Client: Which surface of the target does this binder cover?

Consultant: The target is an amidase from Bilophila, and the 89-residue minibinder lays three helices across a surface made mostly of loops. All structures and binding effects here come from computation, not measurement.

Client: The target sequence is: MRITRERHVYSLGVSEPVATVTAPCSLTVETCDCFNGQVTEDGQPKARLNFSHVNPATGPIVVEGAEPGDVLRVHIRAIRPEKTGALMTAPGAGALPDRVKGDTRICPIADGHFTFMGVELPLNPMIGVIGVAPAGESVPCGTPGDHGGNMDTIGIREGAILRLPVFVKGAYLGLGDLHAAMGDGEVSVTGLEVFGEVDLDLSLEKGASLPCPLLHDGDEVSFLASAETVDGAIHASTGYMHDFLLAKTSLNADEALMLMSLCGHARISQIVDPLKTARFAMPVSVLAKFGVVVE

The starting binder is: DDDDDDDEELEAKVEEFYDKFAEDWQKPTGIDLIKLSEKLLEIELKQLVKYAMMALTDDDDDDDAEALKRKRRRIERALRRIIAARRRR

Predicted structure:
């Protein structure tokens, strides 16, 4: 099944579905870039942007049989960026908001690379926005939370498995905001924003229950958290991993935190949105030695 | 000093920007900005300050870092007053 990019929303929540599927299933999802095609040339004037129409997410996709307390398991099989990407700086935004006047660049993409200022650099495609309907009020696609949303996390990439807690019957999955490249922090305020396609496998883990998104990327398993400060997001994601170890192992609170200190990683995802996103990662191999398997 | 006159001019521009943005934003998101919870409104206000900075900063300005900082604070103050007034209606 293919879901086209014209079928998109600007908030994650309960709304008219664009597709209804039964898990397990395979999907191809076409996405707009976060500007919905409004940025098309180097040095583009800011006046040409309609800020009320940013961060479209293709969806919502209803997953039949999904109930609150379930987990939606998203296996990302492939991410295919289009042939050009856009990036920007803006005054008052980014990690150095008072050092930039604002500018835009268009970068060509070919053969696993993008070209910036005449230099070829490797892609690292990822999904910037992915989430389900939150409990309670709808949340703009540009805002991250326990439902996912605008987490801008480089580990949400080809081969990864993202687990999203289901808060609302039907889950109401949406995704967009692909980046062909991005570093941790997203410091300019964007990655390399692209149109593209994503191949997904969806499955339901009935009654599995999660407080927030859980990411399995390579040898790492991470809980993702968003908060008003970087320190707050790191503290929350660290707390989720600690709770997980207490629930899944025989380690006490001190022993679990010691293990995390020895083997875990507090990582930032993005530091430029009103809520910052961070993750705390543990190696899969270490978790396995303590009897914890996350596939 | 004459900051009060500059604030009134900037607040008028910010109000014009806000009224256009809030109306245009509600339809695609399905969200009425002034009816959001206080937590979510605070988050979206911070994003709105960034948009207003982009809309109200001339492409050919040569503002230094301190000027940009002052402008951002003034825009935020204006948006908070405008939103508070709209919520009281």
């Amino acid at each position: 099944m293919r879901i086209t990019r014209e079928r998109h929303v600007y908030s994650l929540g309960v709304s008219e579905p664009v597709a209804t599927v039964t898990a397990p299933c395979s999907l191809t999802v076409e996405t707009c870039d976060c500007f919905n095609g409004q940025v098309t040339e180097d040095g583009q004037p800011k006046a040409r942007l309609n800020f009320s129409h940013v961060n479209p997410a293709t969806g919502p996709i209803v997953v039949e049989g999904a109930e609150p307390g379930d987990v939606l398991r998203v296996h990302i099989r492939a991410i295919r960026p289009e042939k050009t990407g856009a990036l920007m700086t803006a005054p008052g935004a980014g990690a150095l908001p008072d050092r930039v006047k604002g500018d835009t660049r268009i970068c060509p993409i070919a053969d696993g690379h993008f070209t910036f200022m005449g230099v070829e650099l490797p892609l690292n495609p990822m999904i910037g926005v992915i989430g389900v309907a939150p409990a309670g009020e709808s949340v703009p696609c540009g805002t991250p939370g326990d439902h996912g949303g605008n987490m801008d996390t480089i580990g949400i990439r080809e081969g990864a498995i993202l687990r999203l807690p289901v808060f609302v019957k039907g889950a109401y999955l949406g995704l967009g905001d692909l980046h062909a490249a991005m570093g941790d922090g997203e410091v300019s305020v964007t990655g390399l924003e692209v149109f593209g396609e994503v191949d997904l496998d969806l499955s339901l883990e009935k009654g599995a229950s999660l407080p927030c998104p859980l990411l399995h990327d390579g040898d790492e398993v991470s809980f993702l958290a968003s908060a008003e400060t970087v320190d707050g997001a790191i503290h929350a994601s660290t707390g989720y991993m600690h709770d997980f170890l207490l629930a899944k192992t025989s380690l006490n609170a001190d022993e679990a935190l010691m293990l995390m200190s020895l083997c875990g990683h507090a990582r930032i995802s993005q530091i430029v949105d009103p809520l910052k996103t961070a993750r705390f990662a543990m190696p899969v191999s270490v978790l396995a030695k303590f009897g914890v398997v996350v596939e | 000093d004459d900051d009060d006159d500059d604030d009134e001019e900037l607040e008028a521009k910010v109000e014009e920007f806000y009224d256009k943005f809030a109306e245009d934003w509600q339809k695609p998101t399905g969200i009425d900005l002034i009816k959001l919870s206080e937590k979510l409104l605070e988050i979206e206000l911070k994003q709105l300050v960034k948009y207003a900075m982009m809309a109200l900063t001339d492409d050919d300005d040569d503002d230094d870092a301190e000027a940009l900082k002052r402008k951002r604070r003034r825009i935020e103050r204006a948006l908070r007053r405008i939103i508070a007034a709209r919520r009281r209606r």

Where do they meet?

Consultant: Binder helix 1 covers target Tyr10, Phe51, Ser52 and Pro140. Helix 2 also meets target Phe51 and Pro140, along with Pro91 and Pro274, while helix 3 lies against target Asp98.

Client: Each trial alters the parent, meaning the best binder so far. Is changing glutamate 44 to serine favourable or unfavourable?

Consultant: Unfavourable, by prediction. In helix 2, Glu44 rests against target Pro140 and hydrogen-bonds to target Thr143. Serine loses that bond and only grazes the proline, so it is probably too short. New polar contacts elsewhere do not compensate.

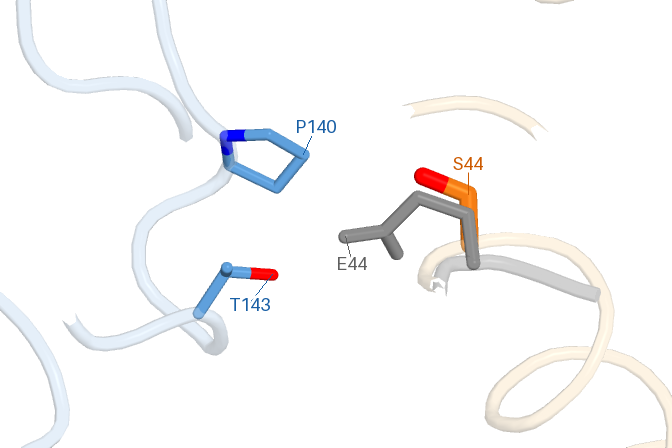
Glutamate 44 to serine beside target Pro140 and Thr143, with the old side chain gray, the new one orange and target residues blue. The close-ups each come from a single predicted structure, whose polar contacts are dashed; only those that persist from model to model count as bonds in the text.

Client: What follows from tyrosine 51 to aspartate?

Consultant: Decline, and a large predicted one. Binder Tyr51, in helix 2, lies against target Phe51, whereas the aspartate variant has no reliably modelled placement. A small charged group plausibly makes a poor partner for that aromatic ring.

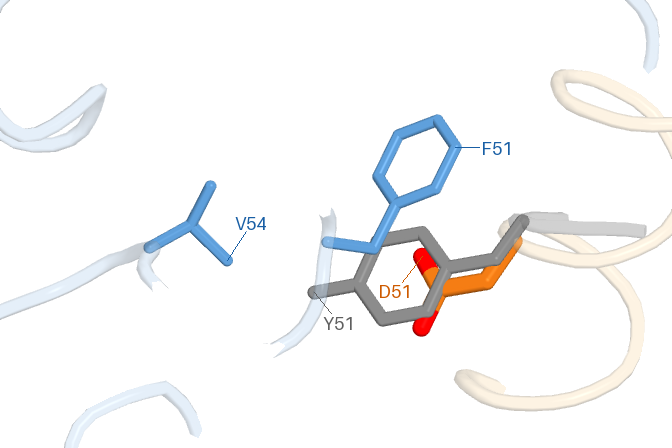
Tyrosine 51 to aspartate, with target Phe51 and Val54.

Client: After threonine 57 to lysine, does it bind more or less avidly?

Consultant: Apparently neither; predicted binding is unchanged. This loop threonine sits against target Pro91, while lysine only brushes target Pro91 and Lys101. That snug contact seems dispensable.

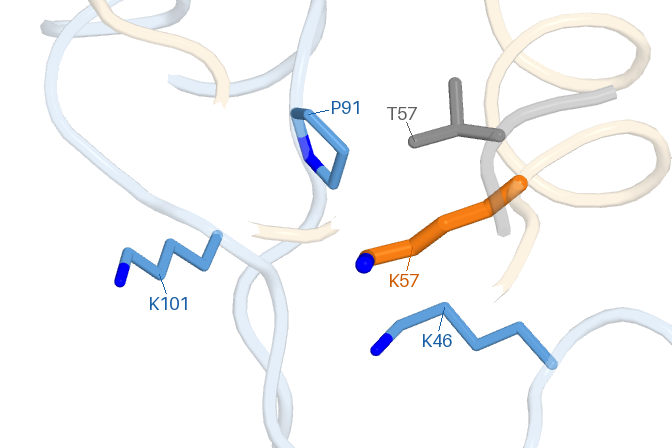
Threonine 57 to lysine, with target Lys46, Pro91 and Lys101.

Client: Imagine the parent with phenylalanine 21 to glycine and arginine 72 to asparagine. How does its affinity compare?

Consultant: Lower affinity is expected. Phe21 in helix 1 covers target Phe51 and Ser52; glycine offers just a backbone hydrogen bond to that serine, and binder Trp25 and Pro28 lose packing too. In helix 3, Asn72 gives up arginine's contact with target Pro97 and salt bridge to target Asp98. Either change could be responsible.

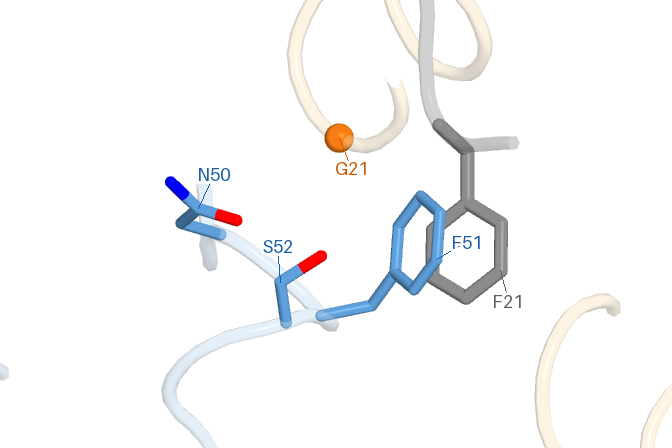
Phenylalanine 21 to glycine, with target Asn50, Phe51 and Ser52.

Client: Is phenylalanine 21 to leucine, with leucine 68 to glycine, favourable or unfavourable?

Consultant: Neither; the prediction looks neutral. Leu21 still covers target Phe51 and Ser52, suggesting that a nonaromatic hydrophobic group can serve. Gly68 in helix 3 lets go of target Asp98. Elsewhere, binder Asp24 gains hydrogen bonds while Trp25 and Pro28 lose packing, so effects may cancel.

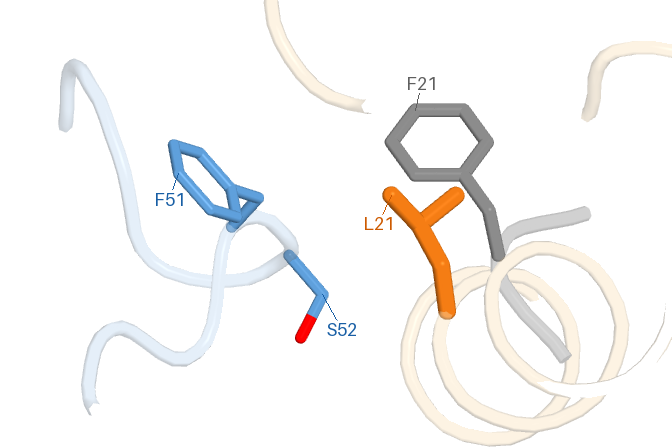
Phenylalanine 21 to leucine, with target Phe51 and Ser52.

Client: What is the effect of alanine 55 to arginine plus lysine 69 to glutamate?

Consultant: None, as computed. Ala55 in helix 2 skims target Phe51, while arginine hydrogen-bonds to the backbone of target Ala47 and Leu49. In helix 3, Glu69 loses lysine's contact with target Asp98, perhaps through charge repulsion. The gain may offset the loss.

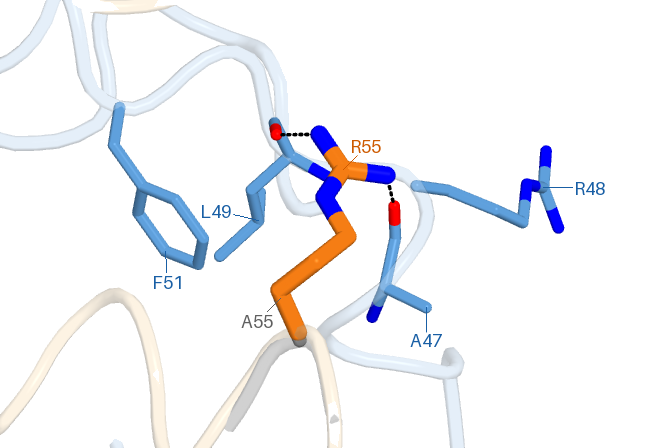
Alanine 55 to arginine, with target Ala47, Arg48, Leu49 and Phe51.

Client: With serine 37 to alanine and threonine 57 to serine, is binding more or less avid?

Consultant: Far less avid, the prediction suggests. In the parent's loops, Ser37 hydrogen-bonds to target Glu137 through backbone and side chain, and Thr57 meets target Pro91. The variant cannot be placed with confidence. Losing the Ser37 hydroxyl is a plausible cause, since position 57 tolerates lysine, but this trial does not separate the changes.

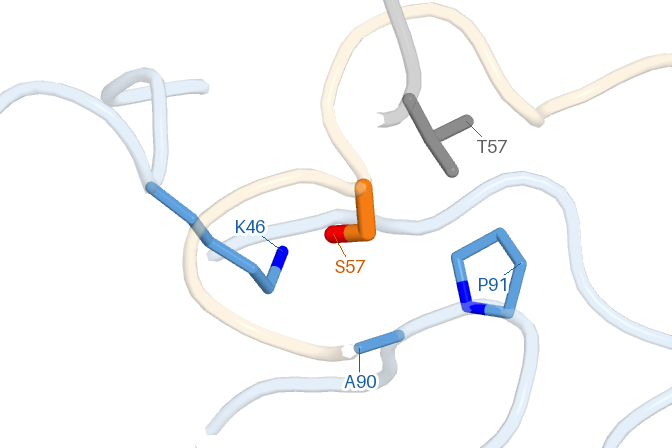
Threonine 57 to serine, with target Lys46, Ala90 and Pro91.

Client: Suppose the only change is proline 28 to valine. How does affinity compare?

Consultant: Predicted affinity is higher, so this becomes the parent. Both residues lie against target Tyr10 and His53. Valine restores a backbone NH, which may let helix 1 settle better. Elsewhere, binder Ala55 now packs against target Phe51, and binder Lys69 forms a salt bridge with target Asp98.

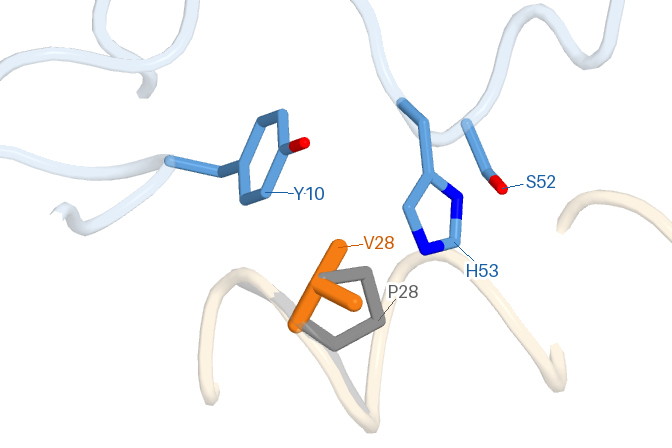
Proline 28 to valine, with target Tyr10, Ser52 and His53.

Client: On this Val28 parent, is aspartate 24 to glutamate favourable or unfavourable?

Consultant: Neither, by prediction. Asp24 in helix 1 hardly reaches target Asn50 and Ser52. The longer glutamate contacts target Ser52 and His53, hydrogen-bonding to the latter, but binder Ser37 loses a bond to target Glu137, possibly an even trade.

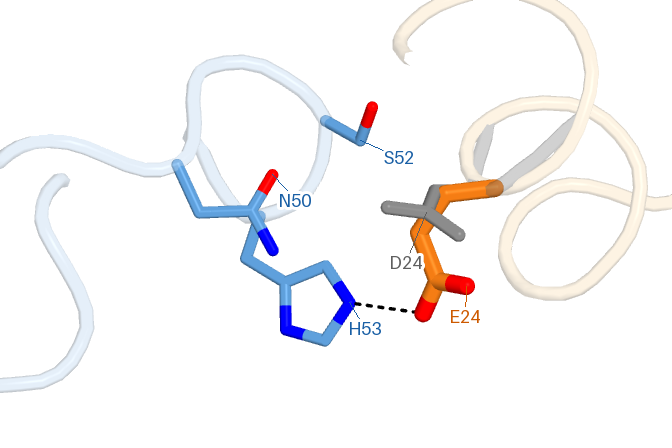
Aspartate 24 to glutamate, with target Asn50, Ser52 and His53.

Client: What effect does leucine 68 to glutamate have?

Consultant: None, as modelled. In this parent Leu68 leans on target Pro91, whereas glutamate only grazes target Pro91 and Val100. That hydrophobic contact seems to contribute little.

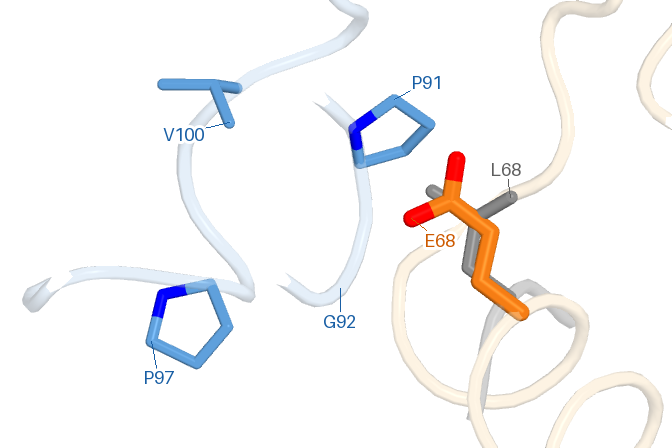
Leucine 68 to glutamate, with target Pro91, Gly92, Pro97 and Val100.

Client: After isoleucine 82 to valine, does it bind more or less avidly?

Consultant: Apparently neither; computed binding holds steady. Neither residue at this helix 3 position keeps in contact with the target, which probably explains why.

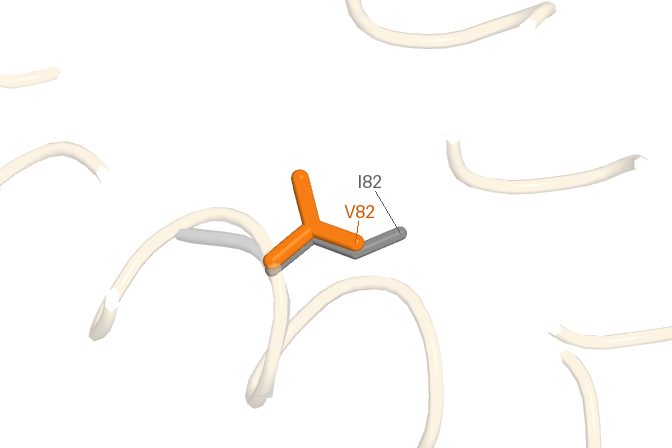
Isoleucine 82 to valine, with no target residue near enough to draw.

Client: Picture the binder with just lysine 46 to alanine. How does it compare?

Consultant: Comparable affinity is expected. Binder Lys46 in helix 2 forms a salt bridge with target Glu228 and touches target Pro274; alanine keeps only the proline contact. Binder Ser37 also loses a hydrogen bond, but a new bridge from binder Lys50 to target Asp273 may compensate.

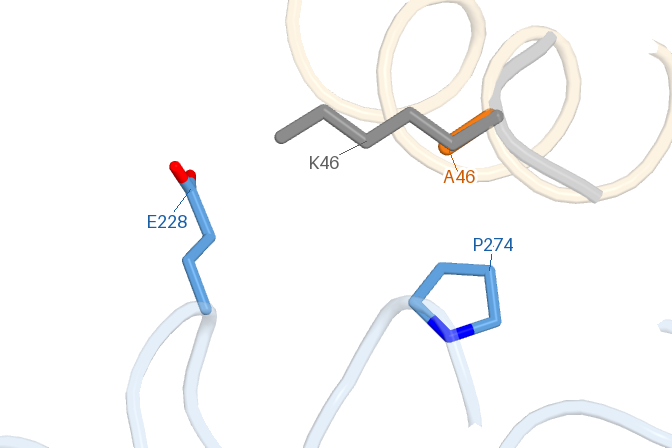
Lysine 46 to alanine, with target Glu228 and Pro274.

Client: Is glutamate 44 to glutamine, with lysine 69 to arginine, favourable or unfavourable?

Consultant: Neither; it is modelled as neutral. Gln44 preserves the packing against target Pro140 and the bond to target Thr143, and Arg69 keeps the bridge to target Asp98. Set beside the serine result, this suggests position 44 needs reach and hydrogen bonding more than charge.

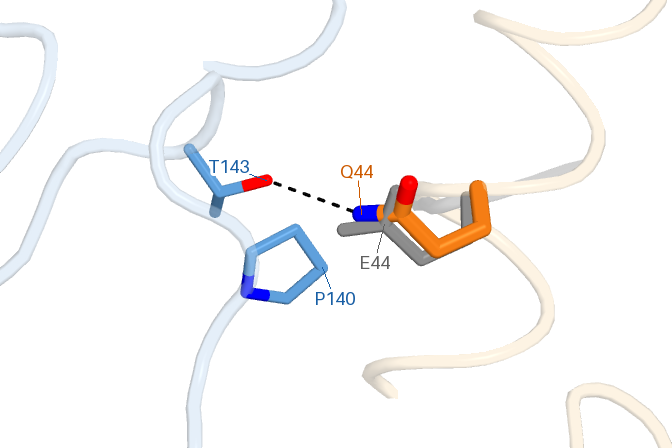
Glutamate 44 to glutamine, with target Pro140 and Thr143.

Client: What verdict describes phenylalanine 21 to glutamate?

Consultant: Decline, in predicted binding. The ring's close fit against target Phe51 and Ser52 gives way to glancing contacts, and binder Leu68 comes away from target Pro91. A carboxylate presumably cannot replace hydrophobic bulk here.

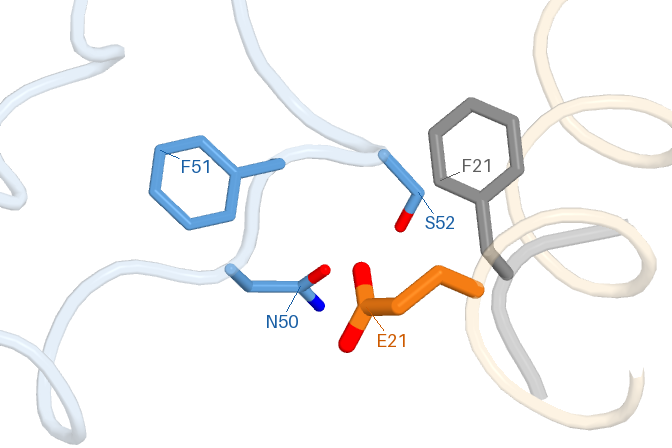
Phenylalanine 21 to glutamate, with target Asn50, Phe51 and Ser52.

Client: With lysine 69 to arginine alone, is binding more or less avid?

Consultant: It looks unchanged in the prediction. Both positive side chains lie against target Asp98 and pair with its charge, so they appear interchangeable.

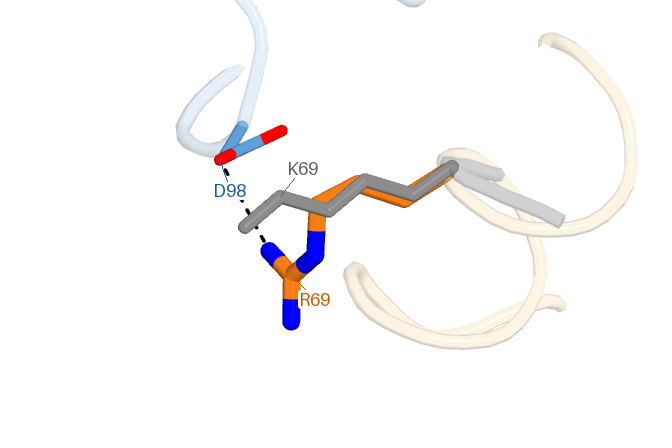
Lysine 69 to arginine, with target Asp98.

Client: Imagine tryptophan 25 to phenylalanine together with threonine 29 to serine. How does affinity compare?

Consultant: It is predicted to be higher, and both changes join the parent. In helix 1, Phe25 keeps tryptophan's contacts with target Ser52 and Pro140. Ser29, like threonine, meets target Tyr10 and makes a backbone hydrogen bond to target Ser11.

Elsewhere, binder Leu40 gains packing with target Val139, binder Lys50 bridges to target Asp273, and binder Arg72 bonds to the backbone of target Gly92, although binder Lys69 loses some packing. Smaller side chains may let the binder seat better, but neither change can be credited alone.

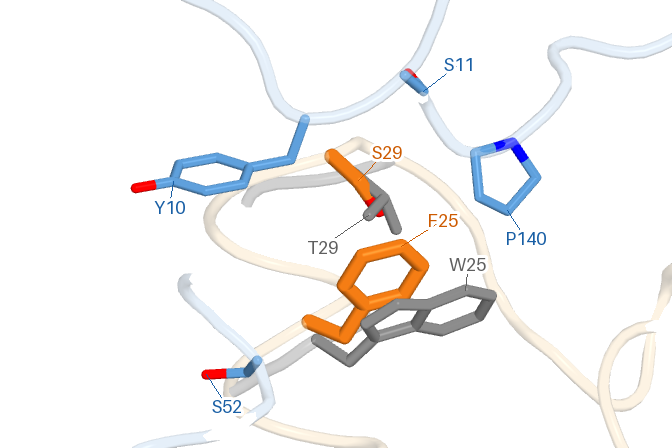
Tryptophan 25 to phenylalanine and threonine 29 to serine, with target Tyr10, Ser11, Ser52 and Pro140.

Client: On that parent, is phenylalanine 21 to tyrosine favourable or unfavourable?

Consultant: Neither, as computed, so phenylalanine stays. Both rings cover target Phe51 and Ser52, and the added hydroxyl brings no evident benefit.

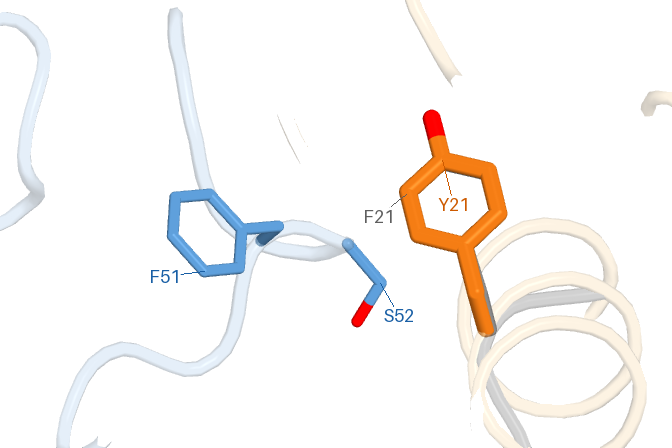
Phenylalanine 21 to tyrosine, with target Phe51 and Ser52.

Client: Which design is best overall?

Consultant: The one carrying proline 28 to valine, tryptophan 25 to phenylalanine and threonine 29 to serine. It is predicted to bind far better than the start, with a confidently modelled interface.

Its sequence is: DDDDDDDEELEAKVEEFYDKFAEDFQKVSGIDLIKLSEKLLEIELKQLVKYAMMALTDDDDDDDAEALKRKRRRIERALRRIIAARRRR

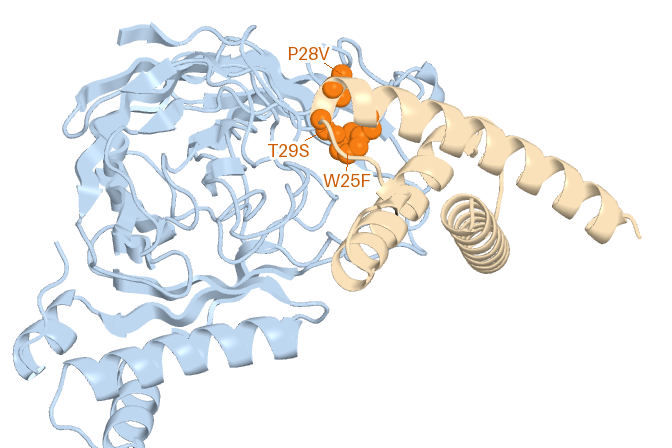
The final complex, with the target pale blue, the binder pale orange and side chains that differ from the start as orange spheres.

Client: So what does this target want from a binder?

Consultant: The predictions favour hydrophobic cover for target Phe51, from binder Tyr51 and a bulky residue at position 21: phenylalanine, tyrosine or perhaps leucine. Along binder helix 1, they favour valine over proline at 28, and the smaller pairing of Phe25 with Ser29. Binder position 44 suits a long polar side chain that reaches target Thr143, and binder Ser37 is probably worth keeping against target Glu137.

They disfavour aspartate at binder position 51, glutamate or probably glycine at 21, serine at 44, and Ala37 combined with Ser57. Binder positions 24, 46, 68, 69 and 82 tolerate the changes tried, so an extra hydrogen bond or salt bridge need not mean stronger predicted binding.